# Designing an antibody Fv against an HTH arsR-type protein

The target is an HTH arsR-type domain-containing protein from Rhodospirillales.

Target sequence: MTEEGTRALSRRTIPRPDAADAELARLARALAHPARVRVLRLLARRDGCIGCDIVADLALAQSTVSEHLRILKAAGLIEGEVDGPRVCYRLRREGLARLKALAAAL

Starting Fv, numbered sequentially along each chain: VH: QVQLVQSGAEVKKPGASVKVSCKASGYTSTSIGMNWVRQAPGQGLEWMGWITLSDGDTNYAQKVQGRVTMTADTSTSTAYMDLRSLRSDDTAVYYCARRDWSSSYSYYGALGVWGQGTTVTVSS VL: DIVMTQTPLSLSVTPGQPASISCKSSQSLVFEFGIIDLYWYLQKPGQPPQLLIYEASKRASGVPDRFSGSGSGTDFTLKISRVEAEDVGIYYCMQDLERSRTFGQGTKVEIK

Modelled complex:
Amino acid sequence: MTEEGTRALSRRTIPRPDAADAELARLARALAHPARVRVLRLLARRDGCIGCDIVADLALAQSTVSEHLRILKAAGLIEGEVDGPRVCYRLRREGLARLKALAAAL
Amino acid sequence: QVQLVQSGAEVKKPGASVKVSCKASGYTSTSIGMNWVRQAPGQGLEWMGWITLSDGDTNYAQKVQGRVTMTADTSTSTAYMDLRSLRSDDTAVYYCARRDWSSSYSYYGALGVWGQGTTVTVSS
Amino acid sequence: DIVMTQTPLSLSVTPGQPASISCKSSQSLVFEFGIIDLYWYLQKPGQPPQLLIYEASKRASGVPDRFSGSGSGTDFTLKISRVEAEDVGIYYCMQDLERSRTFGQGTKVEIK
Repeated sequence: MTEEGTRALSRRTIPRPDAADAELARLARALAHPARVRVLRLLARRDGCIGCDIVADLALAQSTVSEHLRILKAAGLIEGEVDGPRVCYRLRREGLARLKALAAAL
Repeated sequence: QVQLVQSGAEVKKPGASVKVSCKASGYTSTSIGMNWVRQAPGQGLEWMGWITLSDGDTNYAQKVQGRVTMTADTSTSTAYMDLRSLRSDDTAVYYCARRDWSSSYSYYGALGVWGQGTTVTVSS
Repeated sequence: DIVMTQTPLSLSVTPGQPASISCKSSQSLVFEFGIIDLYWYLQKPGQPPQLLIYEASKRASGVPDRFSGSGSGTDFTLKISRVEAEDVGIYYCMQDLERSRTFGQGTKVEIK
């Protein structure tokens, strides 16, 4: 026999921090390079997206600019858009807001 | 190549509202912000805010915060600026302007493409 | 808001003579990587503004080389080496440091 209330309490009173911790860790890993922090600062300051040729001015890192953009995009901190002959990138404000909220809850 | 064409002149009474349109034609990116800038008679340029057409993100100047709403219709490449509770000092030419996506200086935030302006007159 | 202050507000110039316009910001306009978020526009009579200078010193496409911009930090200057009749209008500096934009008051340039 199964008691609905007892089953719910015994399983759901245990904290589930691993999902929030894993999400914060994934977002933090995306920022674990100075070049990627600079890309976010650059994108945060503009109305709309920025062309990849301008982001290439950040190529002071060991990895290529395209790898930095891939990492930020995979983490959901930026998004890319093909617009005619060009690709541009913008900050995903939802992703940055999520990172800030998770960090603030530490 | 990008052209911005604005709606026609408006005459309004204090307390009313006005909605100015700005249609982009030619090659254009919906991911570039459309800015609104006004100029009262004999006065300088005043930035009012911007909207990014693709996601509706906005940023308004503090002076008009609460009275302005900027919207967009991506299917027609048209941006709108709705200014409410009009006062006589809202009399101005209203411009839309955006970064020129196709030029080497699009990165730097320069407003390289401007509409022709829409005159809004607010009088009793 | 970042305040942009232009001087002079009006300038009357003999054709062929130089002109100089100052723009001062209430805080530094230098951003990451040395980017300078300072721009100059000319508004000719009856026209919308048109871009002259970006990043404080770089001329926009089609702008004659008699126009030059200089400065960094909070102090900026636009110079016209030889003013021509087509240069009449109102000159504005603008900043866009923090996703918003502010213009200077404008400098009206006229021919004597």

All structures and binding effects here come from computation, and none has been measured.

## The heavy-chain loops and their neighbors

Is a variant with heavy-chain arginine in place of Gly33, histidine in place of Ser54 and tyrosine in place of Ser106 predicted to improve on the starting sequence? No, it is a large step backward. In the parent, Gly33 makes a backbone hydrogen bond with target Asp47, Ser54 bonds to target Arg90, and Ser106 has no steady partner. The variant cannot be placed reliably on the target. Arginine may crowd the close approach to Asp47, but no mutation can be singled out.

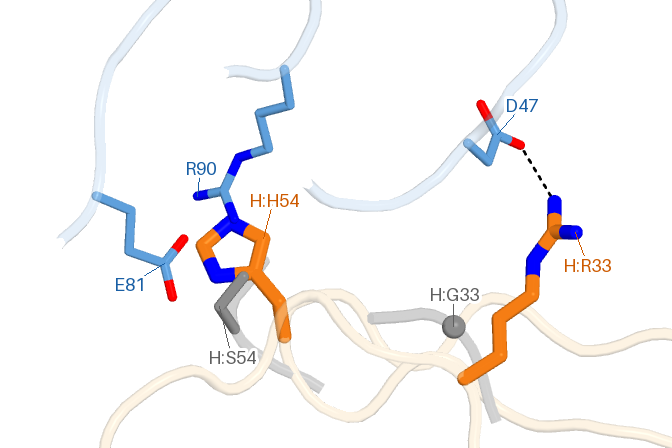
Heavy-chain arginine in place of Gly33 and histidine in place of Ser54 near target Asp47, Glu81 and Arg90, with old side chains gray, new ones orange and target residues blue. Here and below, any dashes link polar atoms that lie close in one sampled model; the text counts only contacts that most of the models share.

Should we expect a gain in binding from heavy-chain tyrosine in place of Trp101 and aspartate in place of Tyr107, with light-chain asparagine in place of Phe31? No, the predicted effect is neutral. Tyr101 keeps tryptophan's packing against target Gly51 and Cys88 but lets go of Arg86. Asp107 gives up target Leu42, Ile50 and Ile54, while Asn31 only grazes the target. New contacts may compensate: heavy-chain Tyr108 rests on target Arg46, and light-chain Glu32 pairs with target Arg45.

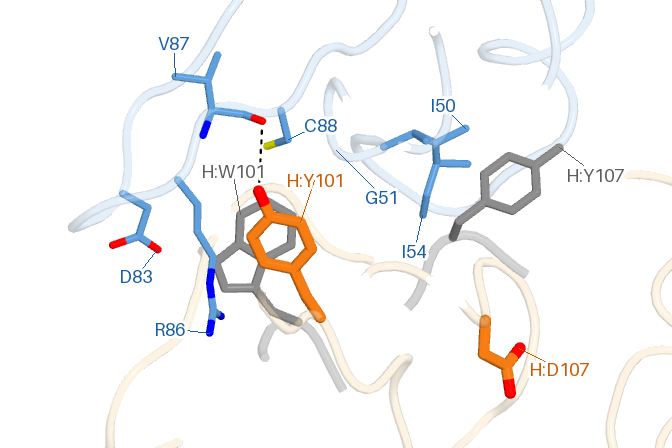
Heavy-chain tyrosine in place of Trp101 and aspartate in place of Tyr107, with target residues including Ile50, Ile54, Arg86 and Cys88.

How does heavy-chain leucine in place of Ser102, with aspartate in place of Ser106, stack up against the parent sequence? Predicted binding is roughly level. Position 102 only brushes the target around Arg86 with either side chain, and neither residue at 106 finds a lasting partner. These CDR3 positions seem too peripheral for added hydrophobicity or charge to count.

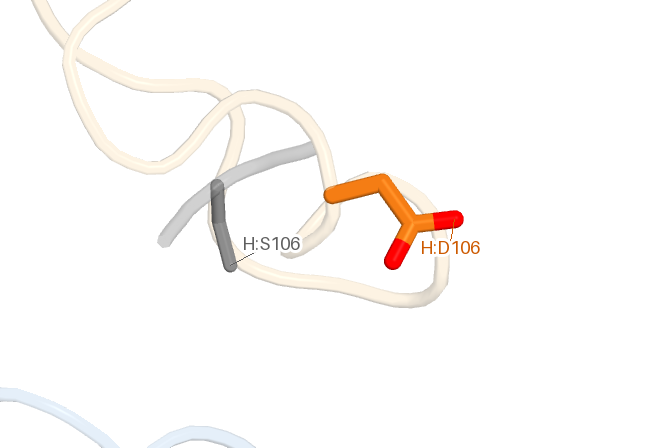
Heavy-chain aspartate in place of Ser106, with the old binder laid onto the new pose and no target residue close enough to draw.

Is heavy-chain aspartate in place of Ile32, with glutamate in place of Asp57, a predicted improvement? No, it is a step backward. Ile32 lies lightly against target Asp47, Gly48 and Cys49, and Asp57 forms a salt bridge with target Arg93. The variant yields no trustworthy pose to compare. Since glutamate preserves the charge at 57, a new acid near target Asp47 is the likelier problem, though that is an inference.

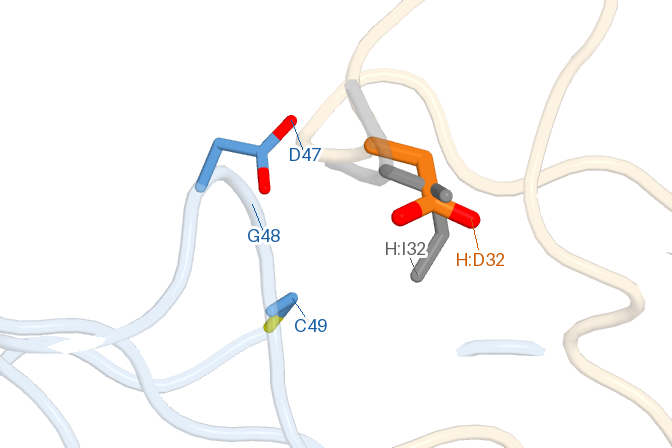
Heavy-chain aspartate in place of Ile32 beside target Asp47, Gly48 and Cys49.

## The CDR1 loops and heavy-chain CDR3

Should light-chain tryptophan in place of Phe33 be considered a gain-of-binding mutation? No, it is predicted to be neutral. Phenylalanine lies against target Arg38 and Leu58, and the larger ring also reaches Leu42 and Ala59. The patch has room for tryptophan, but covering more of it brings no evident benefit.

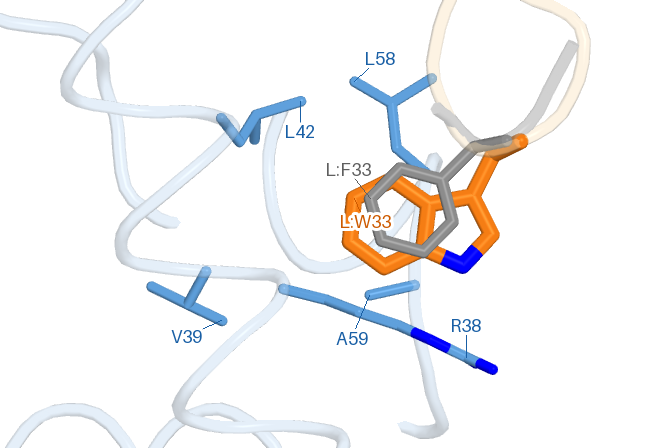
Light-chain tryptophan in place of Phe33 among target Arg38, Val39, Leu42, Leu58 and Ala59.

How does a variant with heavy-chain asparagine in place of Ser102 and histidine in place of Tyr108 compare with the parent sequence? It comes out about level in the prediction. Position 102 still skims target Arg86, now with Pro85 too, and either ring at 108 only grazes target Arg46. There is apparently little to lose here, and little is added.

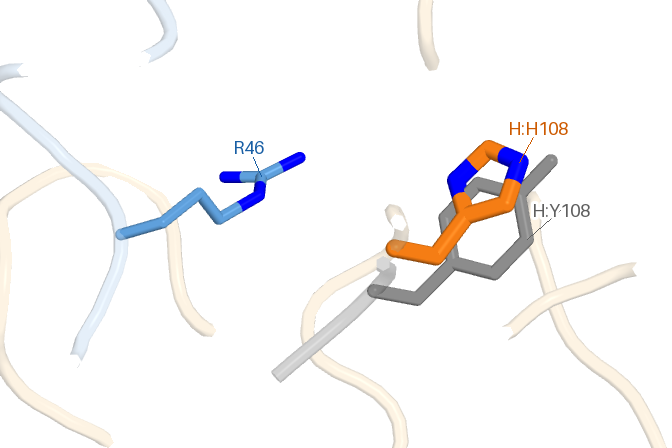
Heavy-chain histidine in place of Tyr108 near target Arg46.

Is light-chain tyrosine in place of Phe33 expected to be an improvement? No, it is roughly equal. The ring stays against target Arg38 but leaves Leu58, and its hydroxyl gains no hydrogen bond to the target. Together with the tryptophan result, this suggests that the exact footprint of this side chain matters little.

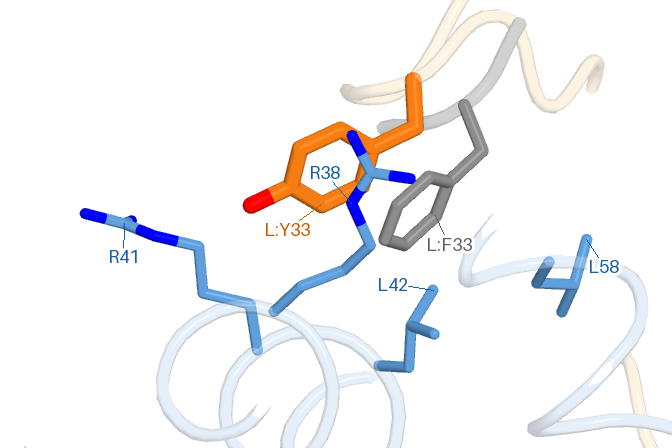
Light-chain tyrosine in place of Phe33, with target Arg38, Arg41, Leu42 and Leu58.

Does a variant with heavy-chain tryptophan in place of Tyr27, glutamate in place of Asn35 and leucine in place of Ser102 gain binding? No, it is predicted to lose a great deal. In the parent, Tyr27 hydrogen-bonds to target Asp83 and Gly84 and rests on Pro85, while Asn35 bonds to target Asp47. No dependable pose emerges for the variant. Leucine at 102 was tolerated earlier, so suspicion falls on the lost tyrosine hydroxyl or on glutamate repelling Asp47.

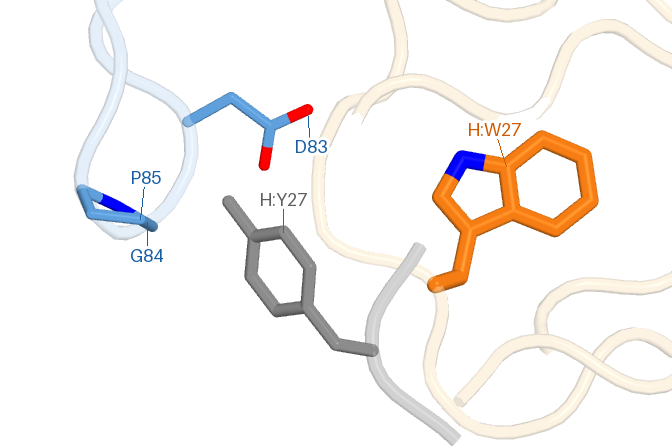
Heavy-chain tryptophan in place of Tyr27, laid onto the earlier design's pose beside target Asp83, Gly84 and Pro85.

## The target's Asp47 loop and adjoining strands

How does heavy-chain serine in place of Gly33, with isoleucine in place of Thr52, stack up against the parent sequence? It is ahead in predicted binding, and both mutations are carried forward. Glycine offers target Asp47 only a backbone bond, whereas serine fits against it and bonds to both its backbone and its side chain. Isoleucine turns threonine's glancing contact into packing against target Asp47 and Arg90. Heavy-chain Asn35 loses its own bond to Asp47, and light-chain Asp96 now sits near that like charge. A snugger fit around Asp47 plausibly outweighs these costs, although the two mutations' shares are not separated.

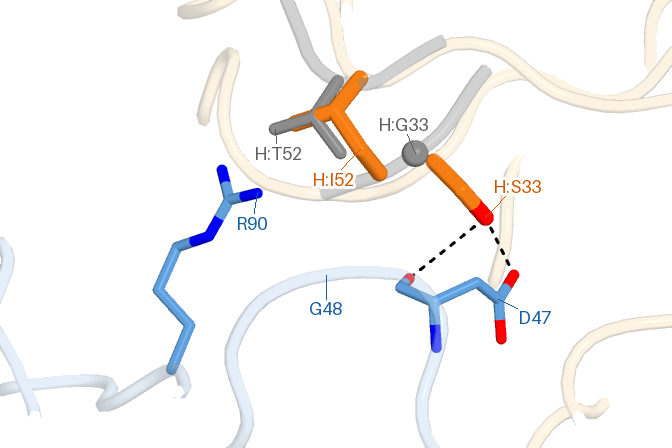
Heavy-chain isoleucine in place of Thr52 and serine in place of Gly33, with target Asp47, Gly48 and Arg90.

Is heavy-chain arginine in place of Ile52, with aspartate in place of both Trp101 and Tyr107, predicted to improve on the new parent sequence? No, it falls far behind. Arg52 bonds to the backbone of target Asp47 but brings positive charge close to target Arg90 and Arg93. Neither aspartate holds the target, so tryptophan's packing on target Gly51, Asp83, Arg86 and Cys88 disappears, as does tyrosine's on Ile54. The pose shifts, and heavy-chain Arg99 loses its bonds to the backbone of target Asp47 and Cys49. Repulsion and lost packing may both contribute.

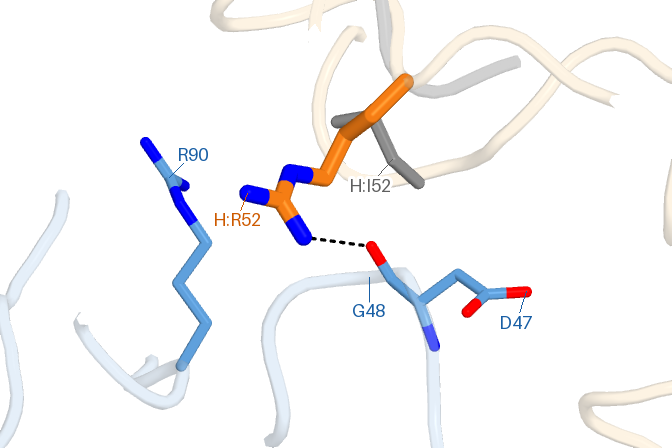
Heavy-chain arginine in place of Ile52 beside target Asp47, Gly48 and Arg90.

Should we expect a gain from heavy-chain aspartate in place of Ile32, threonine in place of Ile52 and tyrosine in place of Ser106? No, the variant loses predicted binding. Restoring threonine gives up the packing on target Asp47 and Arg90, and heavy-chain Arg99 no longer bonds to the Asp47 backbone. Positions 32 and 106 remain in only faint contact. Both variants carrying Asp32 have fared worse, but here the lost isoleucine could equally be responsible.

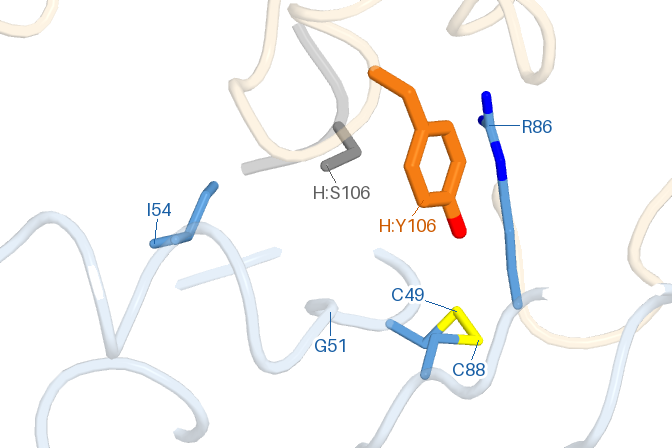
Heavy-chain tyrosine in place of Ser106, with target Cys49, Gly51, Ile54, Arg86 and Cys88.

How does heavy-chain leucine in place of Ser29 compare with the parent sequence? It is predicted to be ahead, and it joins the parent. Serine hydrogen-bonds to target Glu81 in the preceding design. Leucine instead lies across Glu81, Asp83 and Cys88 on the target's strands, while neighboring heavy-chain Thr30 takes up the bond to Glu81. Acidic residues have nonpolar stems, so leucine probably adds buried surface while leaving the carboxylate a partner. This lone mutation accounts for the gain.

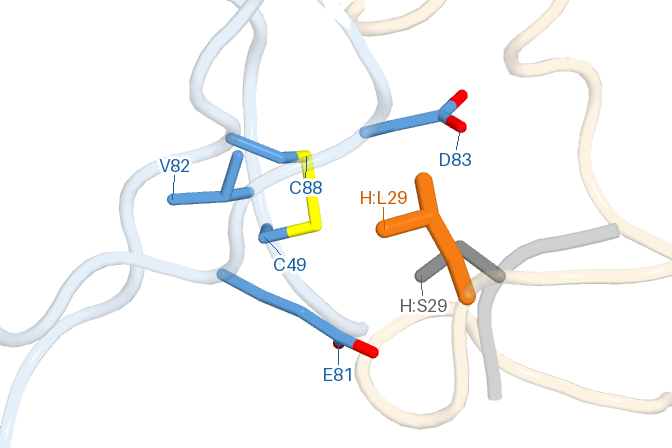
Heavy-chain leucine in place of Ser29 among target Cys49, Glu81, Val82, Asp83 and Cys88.

Is heavy-chain arginine in place of Ile52, on its own, a predicted improvement? No, it is a step backward. Isoleucine's packing on target Arg90 is exchanged for a bond to the target Asp47 backbone, a bond that heavy-chain Arg99 loses. The new charge again sits near target Arg90 and Arg93, making repulsion a likely cause. The loss is smaller than when arginine came with the aspartates at 101 and 107, which hints that stripping those rings had its own cost.

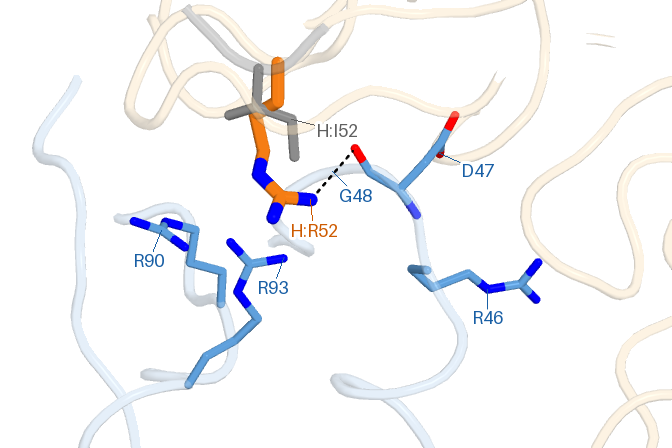
Heavy-chain arginine in place of Ile52, with target Arg46, Asp47, Gly48, Arg90 and Arg93.

## The target's helices and arginine-rich surface

Should heavy-chain tyrosine in place of Ser106, alone, count as a gain-of-binding mutation? No, computed binding is neutral. Serine just brushes target Gly51, and tyrosine does no more with target Asp53. This suggests that the other mutations drove the losses in the earlier variants containing Tyr106.

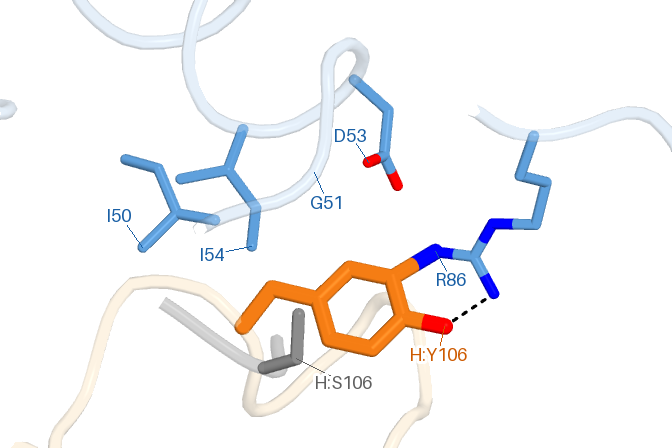
Heavy-chain tyrosine in place of Ser106, with target Ile50, Gly51, Asp53, Ile54 and Arg86.

How does heavy-chain glutamate in place of Tyr107, with light-chain leucine in place of Phe33, stack up against the parent sequence? The prediction puts them roughly level. Leucine keeps phenylalanine's contacts with target Arg38 and Leu58, so an aromatic ring seems unnecessary there. Glutamate gives up tyrosine's packing on target Ile50 and Ile54, and the contacts do not explain why this costs so little.

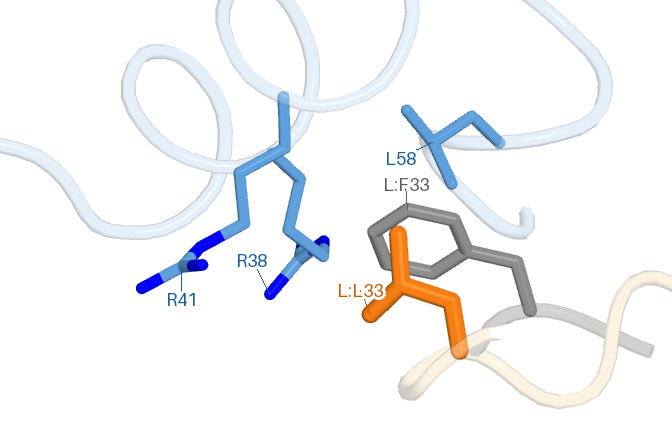
Light-chain leucine in place of Phe33 beside target Arg38, Arg41 and Leu58.

Is heavy-chain glutamate in place of Asp57, with light-chain histidine in place of Asp96 and glutamate in place of Leu97, predicted to improve on the parent sequence? Yes, it is an improvement, and all three mutations are kept. Asp57 only skims target Arg90 in this parent, whereas the longer glutamate forms salt bridges with Arg90 and Arg93. His96 gives up aspartate's salt bridge with target Arg46 but packs against that residue, bonds through its backbone to target Arg45, and removes a negative charge near target Asp47. Glu97 turns leucine's faint contact with Arg45 into a salt bridge. Heavy-chain Tyr105 also settles against target Leu42 and Arg46. Better charge matching is a plausible explanation, though no single mutation can claim the gain.

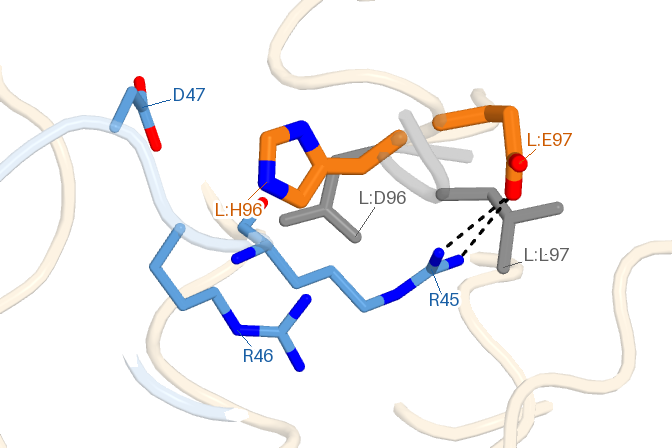
Light-chain histidine in place of Asp96 and glutamate in place of Leu97, with target Arg45, Arg46 and Asp47.

## The whole interface

This last variant is the best overall, with a confidently modelled interface and predicted binding far better than the start. It carries heavy-chain Leu29, Ser33, Ile52 and Glu57, and light-chain His96 and Glu97.

Final Fv: VH: QVQLVQSGAEVKKPGASVKVSCKASGYTLTSISMNWVRQAPGQGLEWMGWIILSDGETNYAQKVQGRVTMTADTSTSTAYMDLRSLRSDDTAVYYCARRDWSSSYSYYGALGVWGQGTTVTVSS VL: DIVMTQTPLSLSVTPGQPASISCKSSQSLVFEFGIIDLYWYLQKPGQPPQLLIYEASKRASGVPDRFSGSGSGTDFTLKISRVEAEDVGIYYCMQHEERSRTFGQGTKVEIK

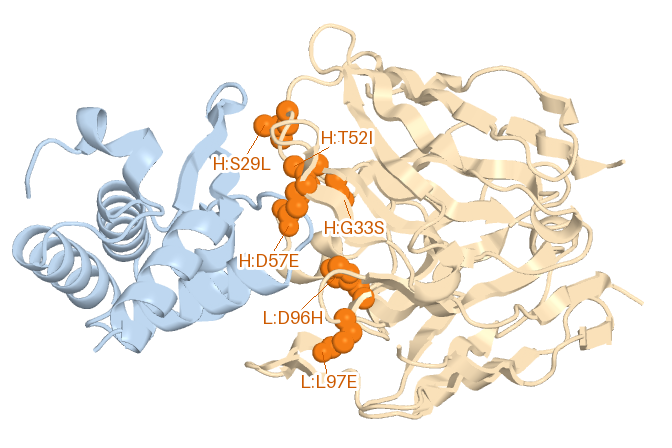
The final complex, with the target pale blue, the binder pale orange and the side chains that differ from the start as orange spheres.

## What the predictions favor

At the center, the predictions favor enclosing target Asp47 with a small hydrogen-bonding side chain at heavy-chain 33, supported by heavy-chain Trp50 and Arg99 and light-chain Arg101. On the target's strands, they favor nonpolar packing from heavy-chain Leu29, Ile52 and Trp101, with heavy-chain Thr30 and Ser31 bonding to target Glu81.

The target's arginines suit acids that can reach them: heavy-chain Asp55 and Glu57 for Arg90 and Arg93, and light-chain Glu32, Asp37 and Glu97 for Arg41, Arg45 and Arg46. Heavy-chain Tyr105 and Tyr108 cover the surface around target Arg46 and Ile50. Light-chain 33 accepts various hydrophobic or aromatic side chains, and heavy-chain 102 and 106 appear to offer little.

The clearest thing to avoid is arginine at heavy-chain 52, beside the target's own arginines. Variants with arginine at heavy-chain 33, acids at heavy-chain 32 or 35, or aspartate at heavy-chain 101 also fare worse in the predictions, but always alongside other mutations, so those warnings are less certain.